# Mutations at the interface of an antibody Fv with a Paenibacillus HEPN domain-containing protein

An arginine, whose side chain combines a charged tip with a long nonpolar stem, stands out in the helical site studied here. The target was a HEPN domain-containing protein from Paenibacillus, possibly only one domain of it, and the binder was an antibody Fv. All structures, and all judgments of whether binding grew, shrank or held steady, came from computation rather than measurement.

Target sequence: MVEIKERLLVLKMHEDVCYSICLYMLQCETMACEAAKAALYNLMKCDSFFVEDSHTKSILLRKESMKCALQLVKLKS

Starting design: VH: QVQLQQSGAELSKPGASVKMSCKASGYSFKVADMHWIKQRPGQGLEWIGYILLADGGTEYNQNFKDKATLTADKSSSTAYMELSSLTSEDSAVYYCARHLVILDYWGQGTTLTVSS VL: DIQLTQSPSSLAVSAGDNVTMSCKSSQSLLDKDIGFHSLAWYQQKPGQSPKLLIYWASRRFSGVPDRFTGSGSGTDFTLTISRVQVEDLAIYYCHQSFSTSTFGGGTKLEIK

A model of the two together, with the target as the first chain:
Amino acid sequence: MVEIKERLLVLKMHEDVCYSICLYMLQCETMACEAAKAALYNLMKCDSFFVEDSHTKSILLRKESMKCALQLVKLKS
Amino acid sequence: QVQLQQSGAELSKPGASVKMSCKASGYSFKVADMHWIKQRPGQGLEWIGYILLADGGTEYNQNFKDKATLTADKSSSTAYMELSSLTSEDSAVYYCARHLVILDYWGQGTTLTVSS
Amino acid sequence: DIQLTQSPSSLAVSAGDNVTMSCKSSQSLLDKDIGFHSLAWYQQKPGQSPKLLIYWASRRFSGVPDRFTGSGSGTDFTLTISRVQVEDLAIYYCHQSFSTSTFGGGTKLEIK
Repeated sequence: MVEIKERLLVLKMHEDVCYSICLYMLQCETMACEAAKAALYNLMKCDSFFVEDSHTKSILLRKESMKCALQLVKLKS
Repeated sequence: QVQLQQSGAELSKPGASVKMSCKASGYSFKVADMHWIKQRPGQGLEWIGYILLADGGTEYNQNFKDKATLTADKSSSTAYMELSSLTSEDSAVYYCARHLVILDYWGQGTTLTVSS
Repeated sequence: DIQLTQSPSSLAVSAGDNVTMSCKSSQSLLDKDIGFHSLAWYQQKPGQSPKLLIYWASRRFSGVPDRFTGSGSGTDFTLTISRVQVEDLAIYYCHQSFSTSTFGGGTKLEIK
């Protein structure tokens, strides 16, 4: 089990990718920040994410970012 | 403005290797993946593989695993594809294409001619 | 591996006509995590690189005229071009990214 401090460090390394995907999909910085925070929060709670290799982490992060961006559009519409 | 600028046409002999480039601009290079696609004259599009720029991880079409090698240089925002053991079947136009959520921007293509 | 079958392989129509072309996948392209189909349509005009028209089966890419319409679900997808124009002369490819990446064989559209 990966400690909470270590998880936060890993997630901080991925913030730019997460935000970039959300901004691409939402075209709004405020909404992109909100969606990116939601995606990172969900990944923080996903134990399997933190034990995956770097490539699998990248895939999972990108998919969660897209999911959260789409969910945010639905909630705000 | 997203742009992918590919290297110029190549003329090669059978058995040689060639390395072509795809320089990206207008976005943060490391956040996306770069895909490579082959198109022989008068033929359709054939996916070669991709490199995930965040970590350098690659995935290949099985038909290209022993043919193509994908690399990148983050400092120059340039992706590379090397083709080895060239044959006339490798004569084609090769495209790079950016994938952030979909393949949205394509390079102009690099023409490779392999002649005996 | 996912096979994409496009039909017809070619067709010729007059300017102003409406055109429909098909892409059929060997398996469902629905991504249940995001609720969209991982299918896109590309236009390749003579001597040019492919250009994205439609992604997620039905969403138009920025700058694409609204006469291009994508539809379909599961395994069956359609691109419709209303009021075809001379500049629409191209080969149209469908593409899946659900598992690895695959292109269809293409549909060649000729005008006249």

Residues are numbered sequentially along each chain, not by an antibody scheme, and binder residues are labelled heavy or light.

In the starting model, target Arg62 formed a salt bridge with heavy Asp33 and hydrogen bonds with the backbone of heavy Val31 and Leu100. CDR-H1 also met target Asp16, Val17 and Ser20, CDR-H2 met Ser54, His55 and Ser58, and CDR-H3 met Ile21 and Tyr24. The light chain covered target Met25, Lys63 and Leu70. Each candidate was made from, and compared with, the best design so far, called the reference.

## 1. Heavy Ala54Tyr

Heavy Ala54Tyr, in CDR-H2, was predicted to be harmless. The alanine had only grazed target Ser58, whereas the tyrosine reached target His14 and rested against it. There appeared to be room for a ring, but the new contact brought no advantage, and the starting design remained the reference.

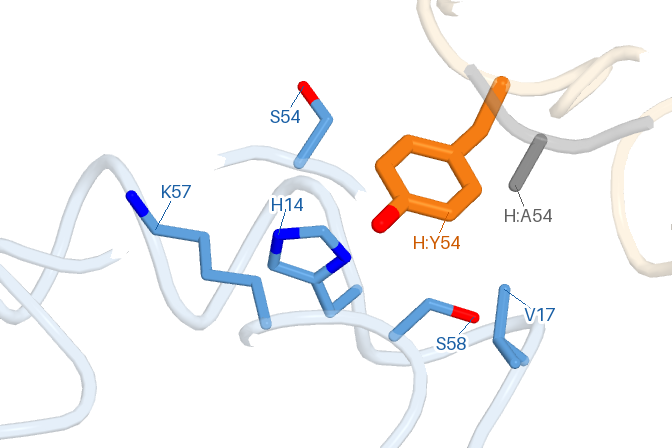
Heavy Ala54Tyr near target His14, Val17, Ser54, Lys57 and Ser58, with the old side chain gray, the new one orange and target residues blue. The close-ups each come from a single predicted structure, whose polar contacts are dashed; the description keeps to bonds found in a majority of the models.

## 2. Heavy Tyr50Gln

Heavy Tyr50Gln left predicted affinity about level and was not adopted. The CDR-H2 tyrosine had lain against target His55, which glutamine hardly reached, and light Ile34 also lost its contact with target Leu70. The aromatic contact therefore seemed dispensable in this design.

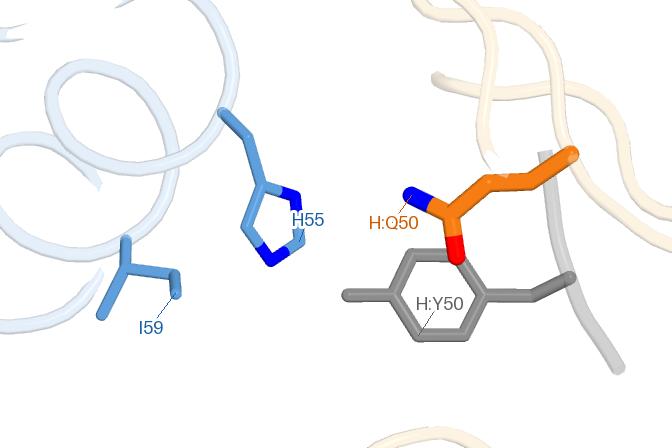
Heavy Tyr50Gln beside target His55 and Ile59.

## 3. Heavy Tyr50Trp + heavy Ile102Tyr + light Asp31Thr

Heavy Tyr50Trp + heavy Ile102Tyr + light Asp31Thr gave a poorer predicted binder, which was discarded. The tryptophan kept the packing against target His55 and added a hydrogen bond. In CDR-H3, the new tyrosine both packed and hydrogen-bonded with target Tyr24, which isoleucine had only brushed, and light Phe36 gained contact with target Met66.

Against these gains, threonine in CDR-L1 could not replace the aspartate's salt bridge to target Lys63, and the heavy Val31 backbone lost its hydrogen bond to target Arg62. The losses may have outweighed the gains, but no single mutation could be blamed.

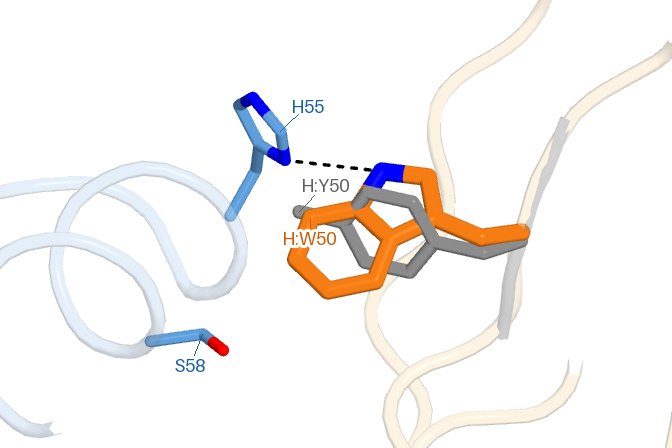
Heavy Tyr50Trp with target His55 and Ser58, the old binder laid onto the new pose.

## 4. Heavy Asp33Ile

With heavy Asp33Ile, predicted affinity rose, and the candidate became the reference. The salt bridge from CDR-H1 to target Arg62 gave way to nonpolar packing against the same residue. Heavy Val101 gained contact with target Ile21, while heavy Asp55 stopped packing against target Ser54.

Burying a carboxylate means stripping away its water, a cost that a salt bridge does not always repay. Isoleucine plausibly avoided that cost while offering a surface suited to the arginine's stem.

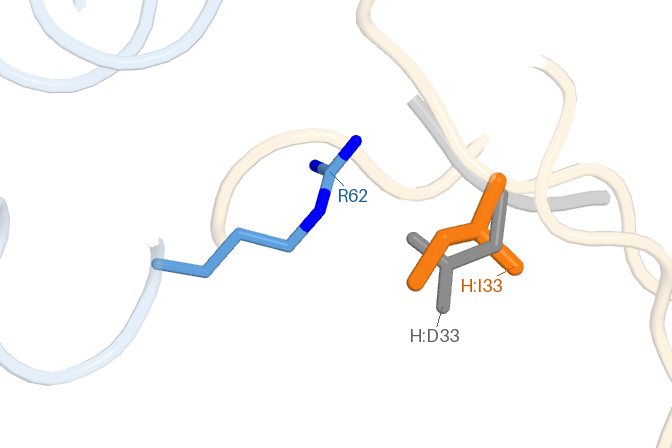
Heavy Asp33Ile next to target Arg62.

## 5. Heavy Leu53Ile

Heavy Leu53Ile was favored by the calculation and was carried forward in the new reference. Neither side chain made lasting contact with the target. Nearby, heavy Glu59 came to rest against target His55, and heavy Asp55 lost its hydrogen bond to target Ser58. The β-branched isoleucine may have adjusted the shape of CDR-H2, but the contacts did not explain the improvement.

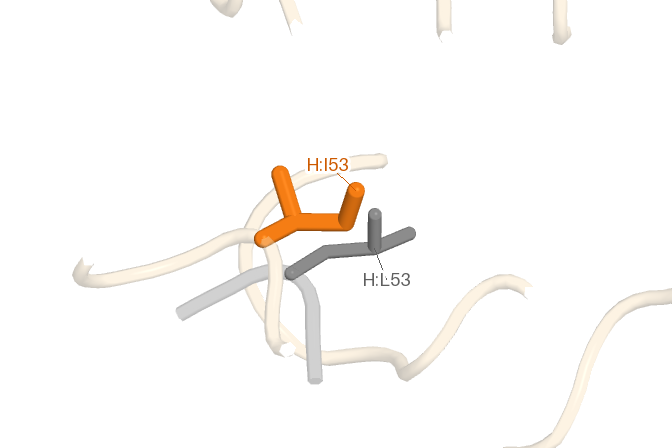
Heavy Leu53Ile, with no target residue close enough to be drawn.

## 6. Heavy Tyr50Trp + light Asp33Asn + light Phe36Leu

Heavy Tyr50Trp + light Asp33Asn + light Phe36Leu was predicted to be harmful, so the reference stood. Heavy Tyr50 by now both packed and hydrogen-bonded with target His55, whereas tryptophan scarcely met it. In CDR-L1, the neutral asparagine gave up the aspartate's packing and salt bridge with target Lys63 and only skimmed Lys67. Leucine preserved the contact with target Leu70, and light Ile34 gained target Met66 and Lys67.

Heavy Tyr50Trp had now appeared in two disfavored candidates, though never alone, so its part remained uncertain.

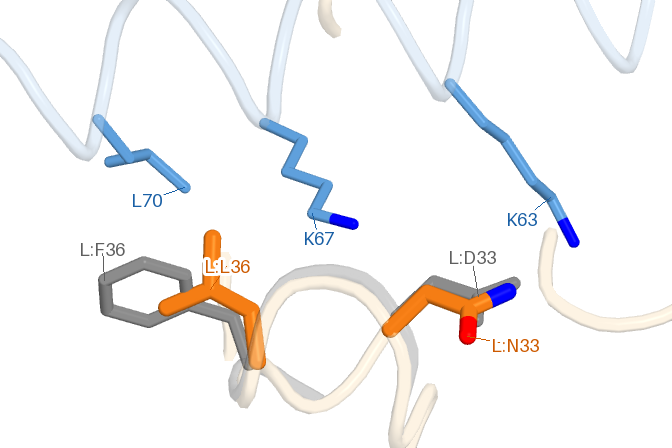
Light Asp33Asn + light Phe36Leu with target Lys63, Lys67 and Leu70.

## 7. Heavy Asp55Tyr + heavy Val101Trp + heavy Asp104Thr

Predicted affinity fell steeply with heavy Asp55Tyr + heavy Val101Trp + heavy Asp104Thr, and the candidate was rejected. The complex could not be modelled reliably, so its contacts were unknown.

In the reference, heavy Asp55 hydrogen-bonded to target Ser54 and heavy Asp104 to target Tyr24, while heavy Val101 nestled among target Ile21, Tyr24, Met25 and Met66. Tryptophan may have been too large for that hydrophobic hollow, although the loss of either aspartate could also have mattered.

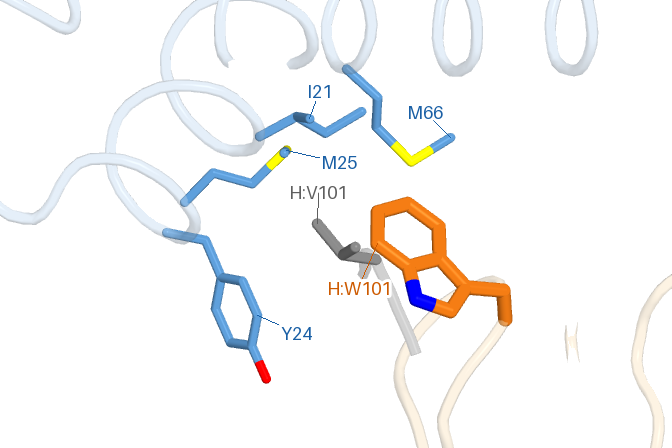
Heavy Val101Trp with target Ile21, Tyr24, Met25 and Met66, the variant laid onto the earlier design's pose.

## 8. Heavy Val31Ile + heavy Asp104Asn + light Asp33Pro

Heavy Val31Ile + heavy Asp104Asn + light Asp33Pro was strongly disfavored by the calculation and was dropped. Again, no trustworthy arrangement of the complex emerged.

Heavy Val31 had fitted against target Asp16, Val17 and Ser20, with its backbone bonded to Arg62, and a larger residue might have crowded that spot. Proline removed the charge facing target Lys63 and could have distorted CDR-L1. As in candidate 7, heavy Asp104, the hydrogen-bond partner of target Tyr24, was replaced, which suggested a role for it without proving one.

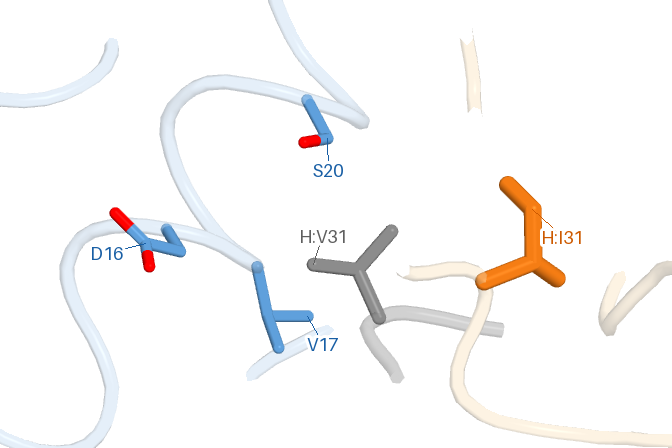
Heavy Val31Ile with target Asp16, Val17 and Ser20, the variant laid onto the earlier design's pose.

## 9. Heavy-chain neighbour Tyr24 and light Phe61Tyr

Light Phe61Tyr, in CDR-L2, made no appreciable difference to predicted affinity and was not kept. Both rings made only glancing contact with target Tyr24, and the added hydroxyl found no partner on the target, as might be expected at the rim of an interface.

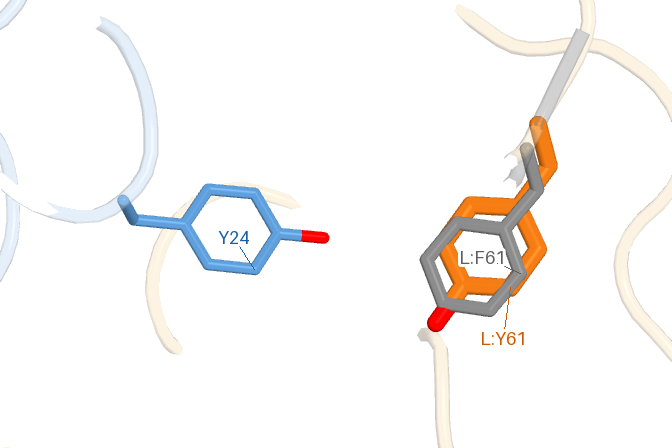
Light Phe61Tyr near target Tyr24.

## 10. Heavy Leu103Val

The calculation was indifferent to heavy Leu103Val, and the reference was retained. Neither residue at this CDR-H3 position engaged the target consistently. Elsewhere, the hydrogen bond from heavy Asp55 moved from target Ser54 to Ser58, and heavy Glu59 no longer rested against target His55. These shifts in CDR-H2 apparently mattered little.

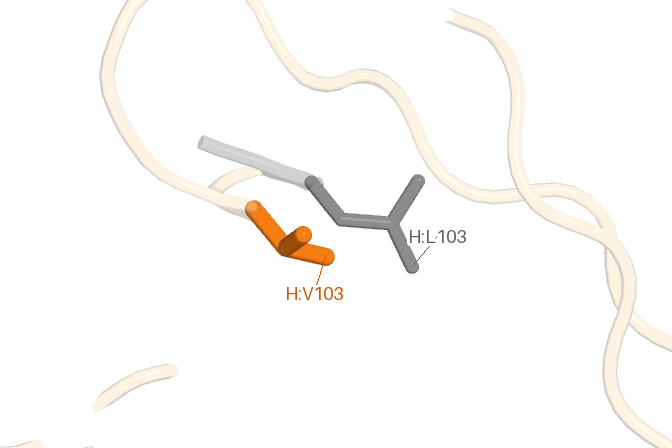
Heavy Leu103Val, with no target residue near enough to appear.

## 11. Heavy Asp55Lys

Heavy Asp55Lys produced an equivalent predicted binder and was set aside. The hydrogen bond to target Ser54 disappeared, and lysine only brushed Ser54 and Met13. Tolerance of a charge reversal suggested an exposed position where a negative charge was not required.

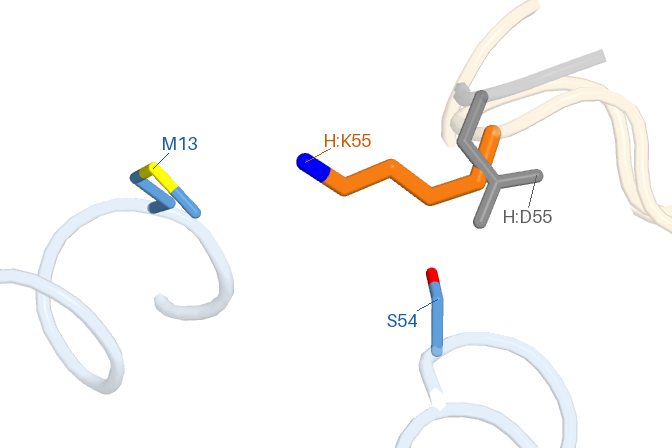
Heavy Asp55Lys with target Met13 and Ser54.

## 12. Heavy Ile102Met

Heavy Ile102Met was predicted to be very harmful and was not carried forward. In the reference, the isoleucine lay against target Tyr24, but methionine held no stable contact. The neighbouring heavy Val101 lost target Met66, and heavy Glu59 lost its packing with target His55. New contacts from light Ile34 to target Met66 and light Phe61 to target Tyr24 did not compensate.

Methionine is about as large as isoleucine but unbranched and more flexible. The isoleucine may thus have braced CDR-H3 as well as covering the target's ring.

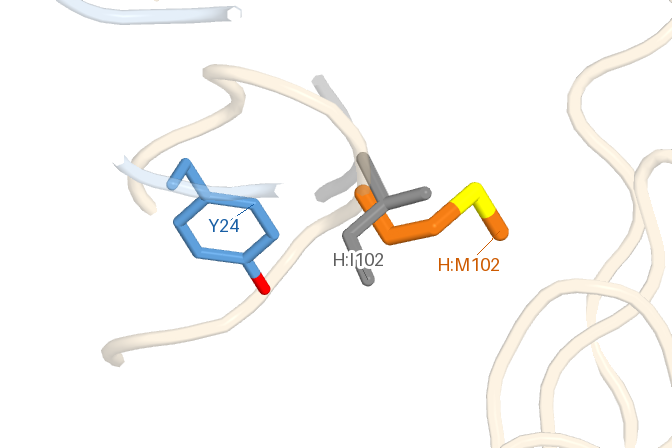
Heavy Ile102Met beside target Tyr24.

## 13. Heavy Asp55Arg + light Asp31Leu + light Phe36Ile

Predicted affinity held roughly steady under heavy Asp55Arg + light Asp31Leu + light Phe36Ile, leaving the reference in place. The arginine traded the hydrogen bond with target Ser54 for packing against Met13. Light Leu31 and Ile36 made only marginal contact with target Lys63 and Leu70, respectively, and the salt bridges to Lys63 vanished, including that of the unmutated light Asp33.

Light Ile34 gained contact with target Lys63 and Lys67, and light Trp56 with target Leu70, while heavy Glu59 lost its packing with target His55. Either the new packing compensated or the salt bridges had been worth little, which cautioned against blaming their loss alone for candidates 3 and 6.

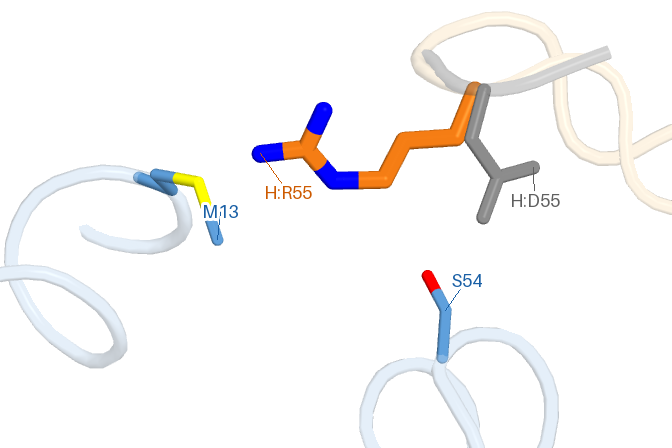
Heavy Asp55Arg with target Met13 and Ser54.

## 14. Heavy Asp55Thr + light Asp33Ser + light Arg59Gln

Taken together, heavy Asp55Thr + light Asp33Ser + light Arg59Gln was predicted to be harmless, but it was not adopted. Threonine sat against target Ser54 without the former hydrogen bond. Serine gave up the packing and salt bridge with target Lys63, only grazing it and Lys67. In CDR-L2, glutamine lost the arginine's faint contact with target Leu70. The charge pairing at target Lys63 again looked optional, perhaps because water competes well for exposed charges.

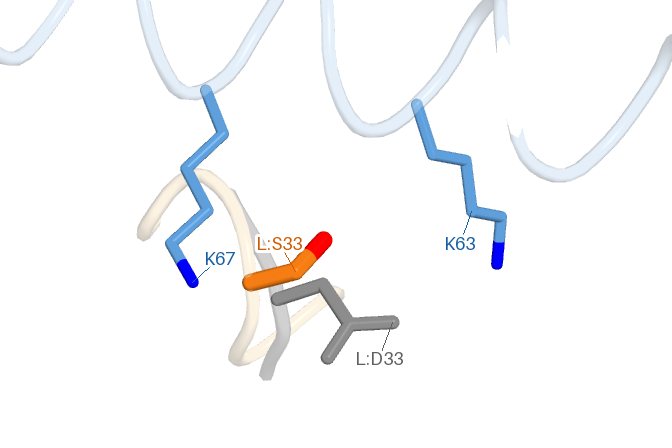
Light Asp33Ser with target Lys63 and Lys67.

## 15. Light Phe36Gln

Light Phe36Gln was neither favored nor disfavored by the calculation, and phenylalanine was kept. Glutamine lay against target Leu70 as the ring had done. Light Ile34 shifted from target Leu70 to Lys67, while light Trp56 picked up target Met66 and Leu70. The light chain seemed able to cover this patch in several ways.

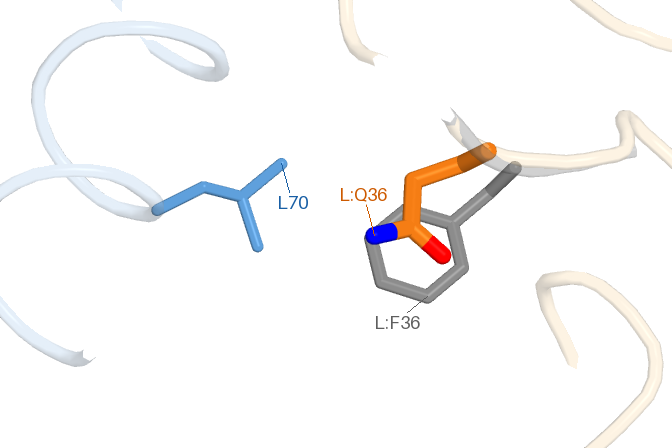
Light Phe36Gln against target Leu70.

## 16. Heavy Leu100Tyr

Heavy Leu100Tyr yielded a far poorer predicted binder and was rejected. The CDR-H3 leucine had fitted against target Ser20, Ile21 and Tyr24, with its backbone hydrogen-bonded to Arg62. Tyrosine retained only the Tyr24 contact. Heavy Glu59 also lost its packing with target His55, though light Ile34 gained target Met66. The long, flat ring probably could not occupy the space that suited leucine, and so displaced the backbone too.

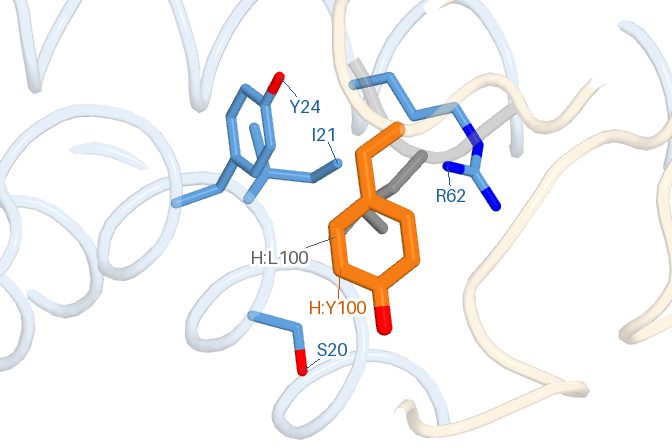
Heavy Leu100Tyr with target Ser20, Ile21, Tyr24 and Arg62.

## 17. Heavy Ala54His + heavy Asp55Glu + heavy Gly57Val

Heavy Ala54His + heavy Asp55Glu + heavy Gly57Val was predicted to be helpful and became the reference. Neither the alanine nor the glycine had been in stable contact with the target. Histidine now lay against target Met13 and hydrogen-bonded to its backbone, and valine rested on target His55, against which heavy Glu59 no longer packed. Glutamate hydrogen-bonded to target Ser58, where aspartate had used Ser54.

The broader footprint of CDR-H2 was a plausible cause, but the credit could not be divided. Candidate 1 had suggested that a ring at heavy position 54 was not sufficient in itself.

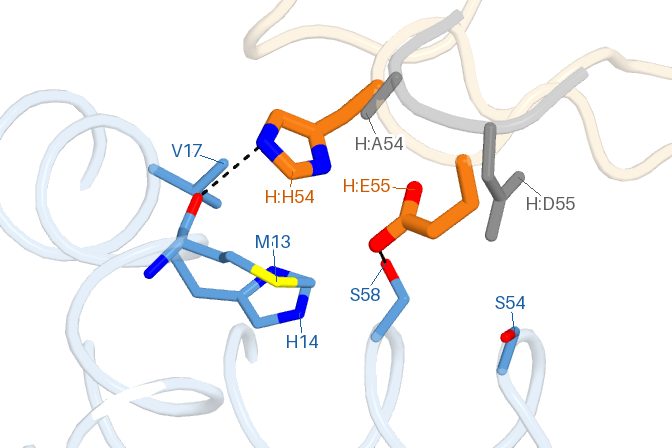
Heavy Asp55Glu + heavy Ala54His with target Met13, His14, Val17, Ser54 and Ser58.

## The final design and what the target favors

Candidate 17 was the best design overall, a far better predicted binder than the start, with a confidently modelled interface. It carried heavy Asp33Ile + Leu53Ile + Ala54His + Asp55Glu + Gly57Val and an unchanged light chain.

Final design: VH: QVQLQQSGAELSKPGASVKMSCKASGYSFKVAIMHWIKQRPGQGLEWIGYILIHEGVTEYNQNFKDKATLTADKSSSTAYMELSSLTSEDSAVYYCARHLVILDYWGQGTTLTVSS VL: DIQLTQSPSSLAVSAGDNVTMSCKSSQSLLDKDIGFHSLAWYQQKPGQSPKLLIYWASRRFSGVPDRFTGSGSGTDFTLTISRVQVEDLAIYYCHQSFSTSTFGGGTKLEIK

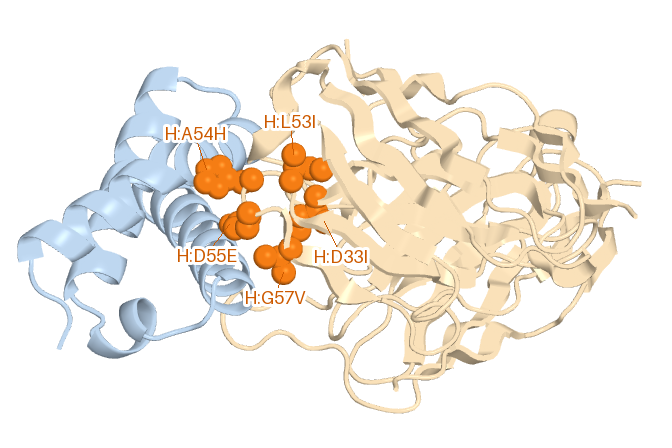
The whole final complex, with the target pale blue, the binder pale orange and side chains that differ from the start as orange spheres.

The predictions favored compact, branched, nonpolar side chains at the centre of the site: heavy Leu100, Val101 and Ile102 over target Ile21, Tyr24 and their neighbours, and heavy Ile33 rather than an aspartate against target Arg62. In CDR-H2, they favored isoleucine at heavy 53, for unclear reasons, and the combination of His54, Glu55 and Val57 facing target Met13, Ser58 and His55. The salt bridge from heavy Lys30 to target Asp16 was present in both the starting and final designs but was never tested.

The periphery was more permissive. Heavy 55 accepted either charge, heavy 50 and light 36 accepted glutamine, and the salt bridges to target Lys63 could be lost without a predicted penalty.

The calculations argued most clearly against tyrosine at heavy 100 and methionine at heavy 102. More tentatively, since these mutations were seen only in combinations, they favored keeping heavy Val31 small, preserving heavy Asp104 opposite target Tyr24, and avoiding tryptophan at heavy 50 or 101 and proline at light 33.